The target is a four-helix bundle copper-binding protein from Algoriphagus: MNDIIQLKSNLIDSCAKAMEDCMKCAESCQKILGMESCVKVCGRCIDACKDCIYAFETGAENRGELLVRCKEACEACVEVCGSQQHDHCQKCAESCRICLEECENMML

The starting binder is a nanobody (VHH) of 115 residues: QVQLQESGGGLVQAGGSLRLSCAVSGITLDNYILYWYRQAPGKQRELVAIIVFPVMTIYADSAKGRFTISRDNTKNTVYLQMDNLKPEDTAVYYCNANQNSQQYWGQGTQVTVSS

Structure prediction before any mutation:
Amino acid sequence: MNDIIQLKSNLIDSCAKAMEDCMKCAESCQKILGMESCVKVCGRCIDACKDCIYAFETGAENRGELLVRCKEACEACVEVCGSQQHDHCQKCAESCRICLEECENMML
Amino acid sequence: QVQLQESGGGLVQAGGSLRLSCAVSGITLDNYILYWYRQAPGKQRELVAIIVFPVMTIYADSAKGRFTISRDNTKNTVYLQMDNLKPEDTAVYYCNANQNSQQYWGQGTQVTVSS
């Protein structure tokens, strides 16, 4: 109960970091042939994290749905970007892994 | 000492525009999530816009398409451009900076939109 405020803070901070690293990763991947899947999952992750931040900052009724979408987008980013050798992909995957964990913490 | 100081409010006719500024001193904005809120008389404070590293923006439904949040790190300032203003936008507008539960608030600036 008293940890709800900290869980929300952790979620929002990790979503913000994931958005930053996914944006950098997508920008870099657009310059590299064969990285279209990484661009796609990074874009999805940015959108989902953005919606999640807004929903939790406003107490939106659908924040549970948006939390699930954020978790799933982060999972996809960890899988696709985590399989790539590029530093920006590895950074994005790590930030998304942390965000995924915070989504799961909020669900417990 | 950290200070957030809003300015640029005032009286404007419906359909008009205003640009609010939030000058920040005592911190650099680099790692802060930056917010604009507003509070109309008798209502709860509501979120208007958020800007997250360095230019990623999030808007309340009431602000989408009409308002634009931005930042200028060289001036350590956050902006809210408000276009196509409506009487329902009448409120005191506040900026807020937040990092790891460390929050700083401005004193607010009044925006009044006449019909």
């Amino acid at each position: 109960m008293n940890d709800i405020i900290q869980l929300k803070s952790n979620l929002i901070d990790s979503c913000a970091k994931a958005m930053e690293d996914c944006m950098k990763c997508a920008e870099s991947c657009q310059k590299i042939l064969g990285m279209e899947s990484c661009v796609k999952v990074c874009g999805r992750c940015i959108d989902a994290c953005k919606d999640c931040i807004y929903a939790f900052e406003t107490g939106a009724e659908n924040r549970g749905e948006l939390l699930v979408r954020c978790k799933e987008a982060c999972e996809a980013c960890v899988e696709v970007c985590g399989s790539q050798q590029h530093d920006h992909c590895q950074k994005c995957a790590e930030s998304c892994r942390i965000c995924l964990e915070e989504c799961e913490n909020m669900m417990l | 000492q950290v200070q957030l100081q809003e300015s640029g409010g005032g009286l404007v006719q419906a359909g008009g525009s205003l640009r609010l500024s939030c000058a920040v001193s005592g911190i650099t904005l680099d790692n802060y999530i930056l917010y604009w809120y507003r509070q109309a008389p008798g209502k709860q404070r509501e979120l208007v816009a958020i800007i997250v590293f360095p230019v990623m923006t999030i808007y309340a439904d009431s602000a989408k398409g009409r308002f634009t949040i931005s930042r200028d790190n060289t001036k350590n300032t956050v902006y809210l451009q408000m276009d196509n203003l409506k009487p329902e936008d009448t409120a005191v507008y506040y900026c807020n900076a937040n990092q790891n539960s460390q929050q700083y608030w401005g004193q607010g600036t009044q925006v009044t939109v006449s019909s």

The site lies on the target's helices and mixes nonpolar side chains with charged ones. In the starting model, the nanobody's CDR2 loop supplies much of the contact, with V52 against target A16, M56 against target M19 and M23, and I58 against target K50, I53 and Y54. Framework residues L47 and A60 also meet target Y54, while Y35 in CDR1 forms a hydrogen bond with target E57.

All structures here are computed, and each effect on binding reflects how a prediction rates the interface, with nothing measured. Numbering runs sequentially along each chain instead of following an antibody scheme, and residues belong to the nanobody unless marked as the target's. Each variant is built on and compared with the parent sequence, meaning the best design up to that point.

N100L replaces a CDR3 asparagine that only grazes target D13. The replacement is predicted to be harmless but brings no gain, so the parent sequence stays. The variant cannot be placed on the target with confidence, which leaves the leucine's contacts unknown.

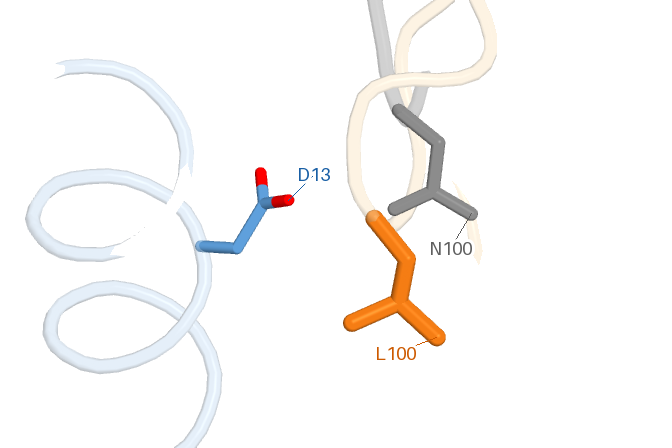
N100L beside target D13, with the old side chain in gray, the new one in orange and the target residue in blue. These views use one predicted model apiece and draw its polar contacts as dashes; some don't hold up in repeat predictions, and the text doesn't count them.

F53P + N100G changes the same asparagine together with a CDR2 phenylalanine that rests on target E20. This variant is predicted to bind more tightly and becomes the parent sequence. P53 keeps only a light contact with target E20, while the backbone of G100 hydrogen-bonds to target S9 and D13. Glycine may let the main chain approach the helix more closely, and proline may stiffen CDR2, but the credit cannot be divided between them.

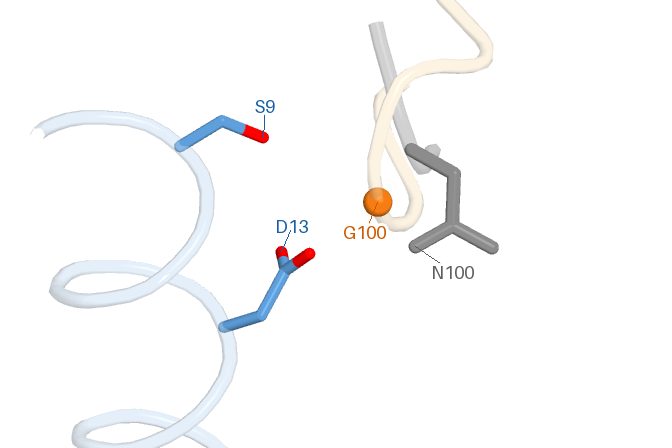
N100G with target S9 and D13.

S101V alters the next CDR3 residue, a serine at the edge of contact with target Q6 and S9. It is predicted to be helpful and is carried forward. Valine brushes the same residues just as lightly, so the contacts do not explain the gain. Its branched side chain might restrict the loop's shape in a useful way.

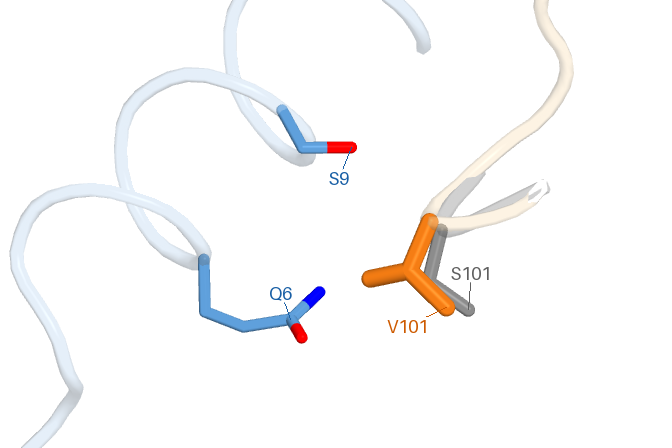
S101V with target Q6 and S9.

In the parent sequence, P54 of CDR2 lies against target E20 and M23. P54G removes its ring, and the variant is predicted to bind much more weakly, so proline stays. No reliable bound arrangement emerges. Going from the most constrained residue to the most flexible plausibly costs both a packing surface and the shape of the loop.

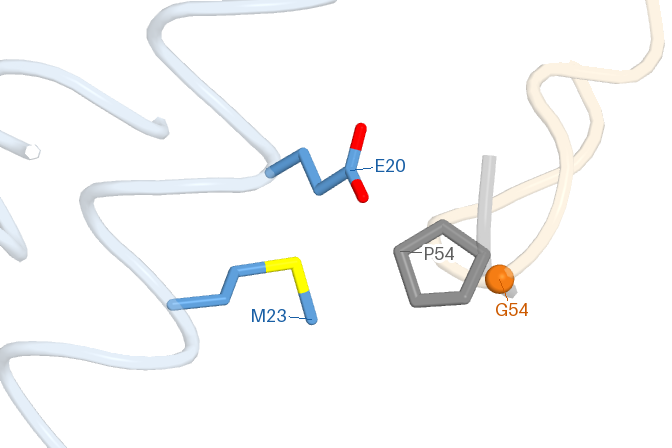
P54G with target E20 and M23.

I50L + V101L puts leucine at two lightly engaged positions: I50 in CDR2 skims target I53 and E57, and V101 in CDR3 skims target Q6 and S9. The pair is predicted to be very harmful and is dropped. The modelled complex is too uncertain to give new contacts. Both replacements move a branch point away from the backbone, which could upset the local fit, though either one might be responsible alone.

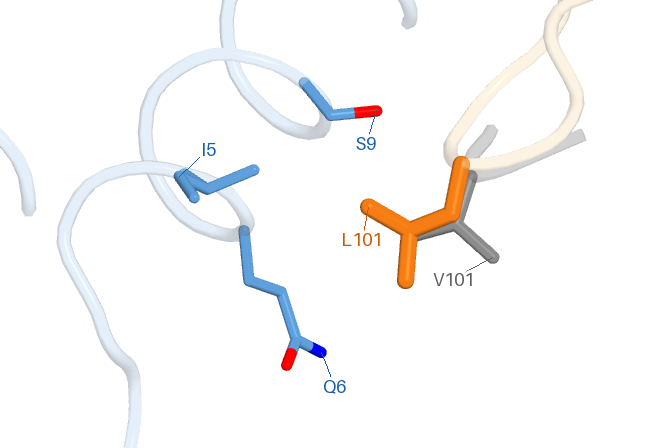
V101L with target I5, Q6 and S9.

I33F + P53K changes a CDR1 isoleucine that sits on target A16 and a CDR2 proline that now lightly touches target A16 and E20. Predicted binding is far weaker, with no dependable placement on the target, and neither replacement is kept. Alanine's small side chain lets a partner come close to the helix, so a phenyl ring there may be too large. Losing the proline could also matter, and any attraction between the lysine and target E20 is not enough to rescue the pair.

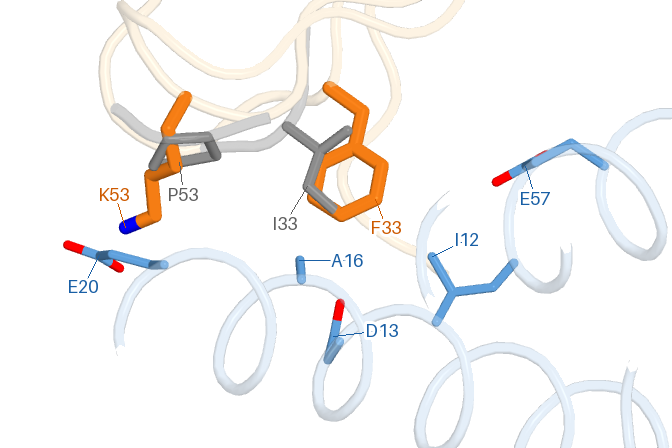
I33F + P53K with target I12, D13, A16, E20 and E57.

Y35W + I58L replaces the CDR1 tyrosine that hydrogen-bonds to and leans on target E57, along with the CDR2 isoleucine nestled against target K50, I53 and Y54. This variant is predicted to bind much more weakly and is set aside. Its position on the target is unresolved. Tryptophan is larger than tyrosine and lacks its hydroxyl, while leucine arranges isoleucine's volume differently, so either could spoil a close fit.

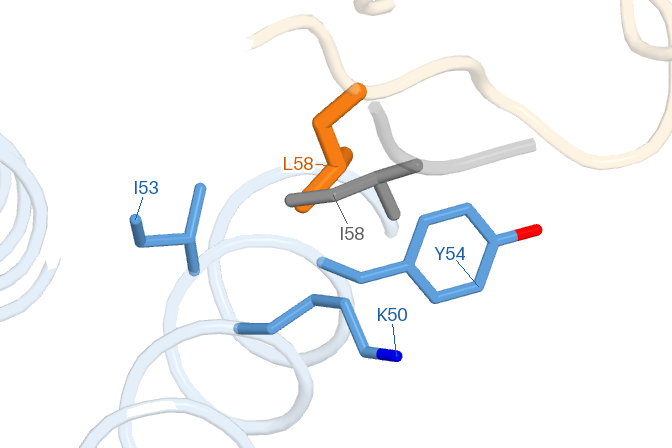
I58L with target K50, I53 and Y54.

T57I changes a CDR2 threonine whose backbone hydrogen-bonds to target K50. The replacement is predicted to be strongly harmful, and threonine remains. There is no trustworthy model of the new contacts, and the old one offers little explanation, since isoleucine has the same backbone groups. The larger nonpolar side chain may disturb how this stretch of CDR2 sits.

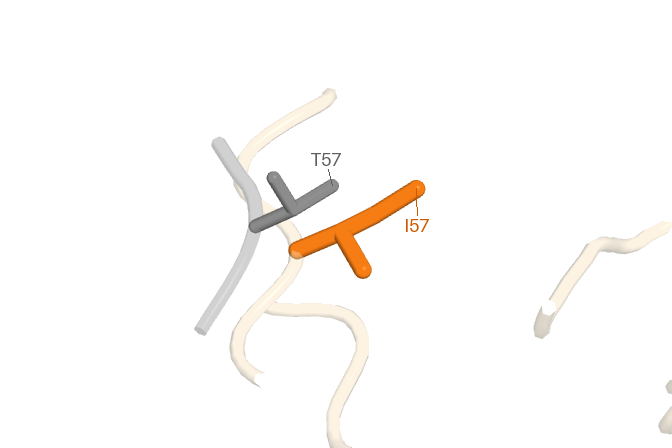
T57I, with no target residue close enough to be drawn.

Q103S shortens a CDR3 glutamine that has no consistent contact with the target. The variant is predicted to bind more tightly and takes over as the parent sequence. Serine makes no lasting contact either, so any benefit is presumably indirect, perhaps through the conformation of CDR3.

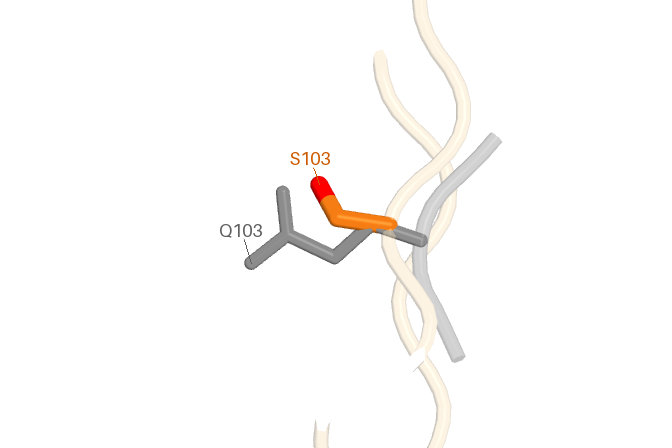
Q103S, with no target residue near enough to show.

N98K puts a long, positively charged side chain in place of a CDR3 asparagine that does not regularly reach the target. It is predicted to be helpful and joins the parent sequence. K98 forms a salt bridge with target E57, the glutamate that Y35 also engages. Lysine likely supplies both the reach and the complementary charge that asparagine lacks.

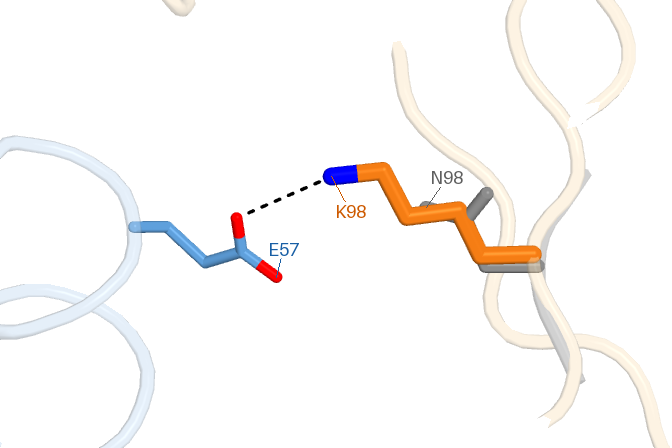
N98K with target E57.

M56L changes the CDR2 methionine that now lies across target M19, M23 and I46. Predicted binding is about the same, and methionine is retained. Leucine still meets target M19 and M23 but loses target I46. This nonpolar patch appears to accept either hydrophobic side chain, without depending on the contact with target I46.

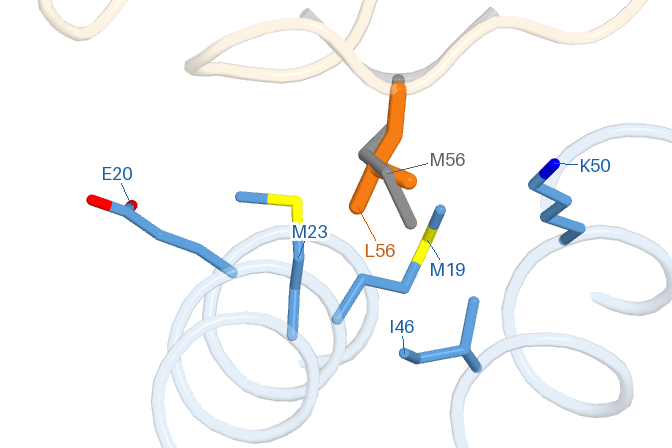
M56L with target M19, E20, M23, I46 and K50.

T28S removes a methyl group from a CDR1 residue with no persistent target contact. It is predicted to be harmless, and the parent sequence is unchanged. Serine is likewise unengaged, as might be expected of a small change outside the contact surface.

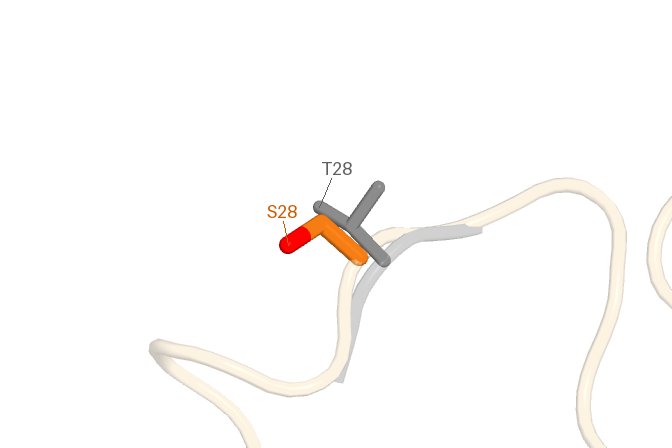
T28S, with no target residue within drawing distance.

Next door in CDR1, L29V trims a leucine that also lacks a stable partner on the target. The variant is predicted to bind about as well as the parent sequence and is not adopted. Valine picks up no contact, suggesting that the interface depends little on this side chain's exact size.

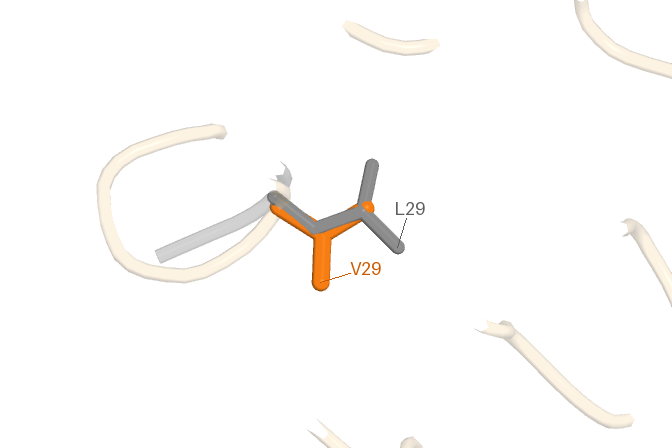
L29V, with no target residue close enough to appear.

T57A returns to the CDR2 threonine with the backbone hydrogen bond to target K50. This replacement is predicted to be harmless, though without a gain it is not kept. Alanine retains only a glancing contact with target K50, so neither the hydrogen bond nor threonine's hydroxyl seems essential. Set beside T57I, the result suggests that the position tolerates a smaller side chain better than a bulkier one.

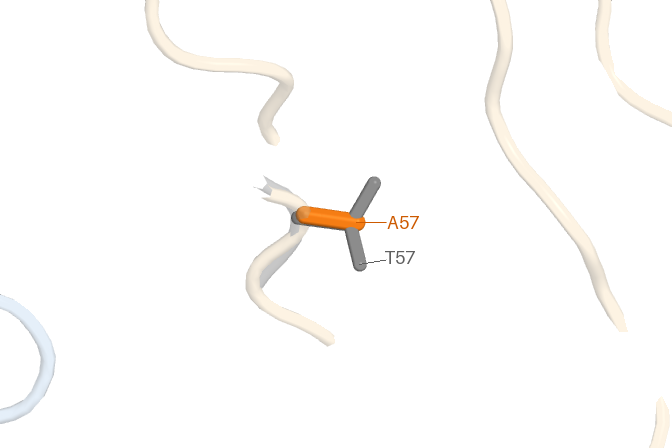
T57A, with no target residue near enough to be drawn.

Q99K introduces a positive charge at a CDR3 glutamine that just reaches target D13. The predicted effect is neutral, so glutamine stays. Lysine touches target D13 only faintly and forms no salt bridge. The contrast with N98K suggests that a nearby opposite charge pays off only when the geometry lets the two groups pair.

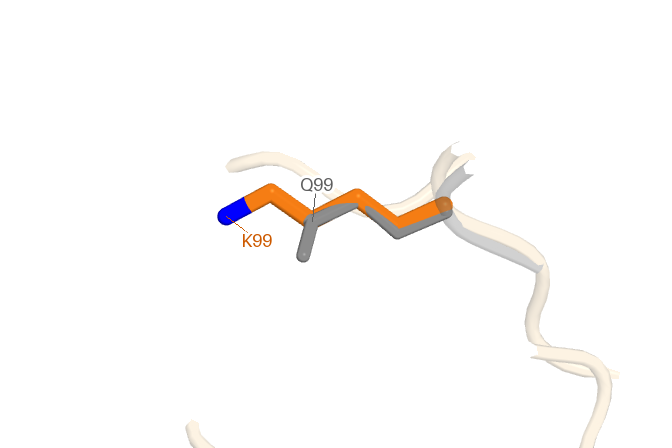
Q99K, with no target residue close enough to show.

P54E puts glutamate in place of the CDR2 proline that rests on target E20 and M23. The variant is predicted to bind far more weakly and is discarded. E54 holds no steady contact, and its neighbor V55 instead settles against target M19, E20 and M23. Meanwhile M56 loses target M23 and I46, and T57 loses its backbone hydrogen bond to target K50. Repulsion from target E20 may contribute, but uncharged glycine also fares badly here, so the likelier common cause is the loss of a proline that holds CDR2 in register.

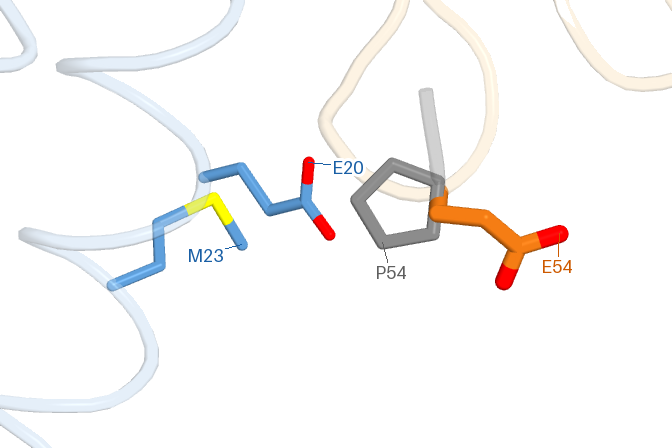
P54E with target E20 and M23.

I58V takes one carbon from the CDR2 isoleucine that contacts target K50, I53 and Y54. It is predicted to be very harmful, and isoleucine is kept. Valine still meets target K50 and Y54 but no longer reaches target I53, probably leaving a gap in the packing. A need for isoleucine's particular shape would also fit Y35W + I58L, although that variant does not isolate the leucine.

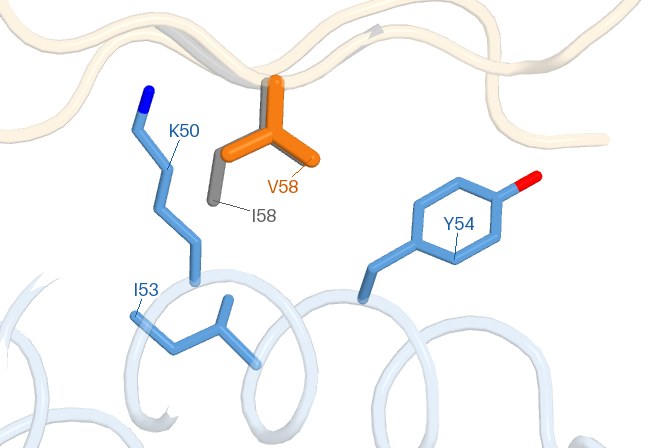
I58V with target K50, I53 and Y54.

The best design overall carries F53P + N98K + N100G + S101V + Q103S. It is predicted to bind much more tightly than the starting nanobody, and its interface is modelled with confidence.

Its sequence is: QVQLQESGGGLVQAGGSLRLSCAVSGITLDNYILYWYRQAPGKQRELVAIIVPPVMTIYADSAKGRFTISRDNTKNTVYLQMDNLKPEDTAVYYCNAKQGVQSYWGQGTQVTVSS

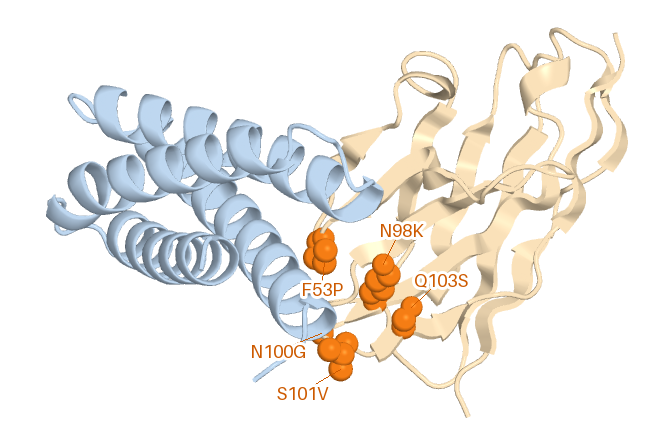
The whole final complex, with the target in pale blue, the binder in pale orange and the side chains that differ from the start as orange spheres.

Against this target, the predictions favor a closely fitted, largely nonpolar CDR2. That means proline at 54 against target E20 and M23, isoleucine at 58 against target K50, I53 and Y54, and methionine or leucine at 56 over target M19 and M23. Around them, I33 and V52 cover target A16, L47 and A60 meet target Y54, and Y35 hydrogen-bonds to target E57, although none of these supporting residues is tested alone.

In CDR3, the predictions favor lysine at 98 to pair with target E57, valine at 101, which rests on target Q6 in the final model, and serine at 103, for reasons the contacts do not reveal. Glycine at 100, favored together with proline at 53, offers its backbone to target D13. The changes to avoid are replacing P54, shortening I58 and putting a bulky residue such as isoleucine at 57, along with the combinations I50L + V101L, I33F + P53K and Y35W + I58L. On this helical surface, predicted binding often seems to need a particular side-chain shape as well as the matching chemistry.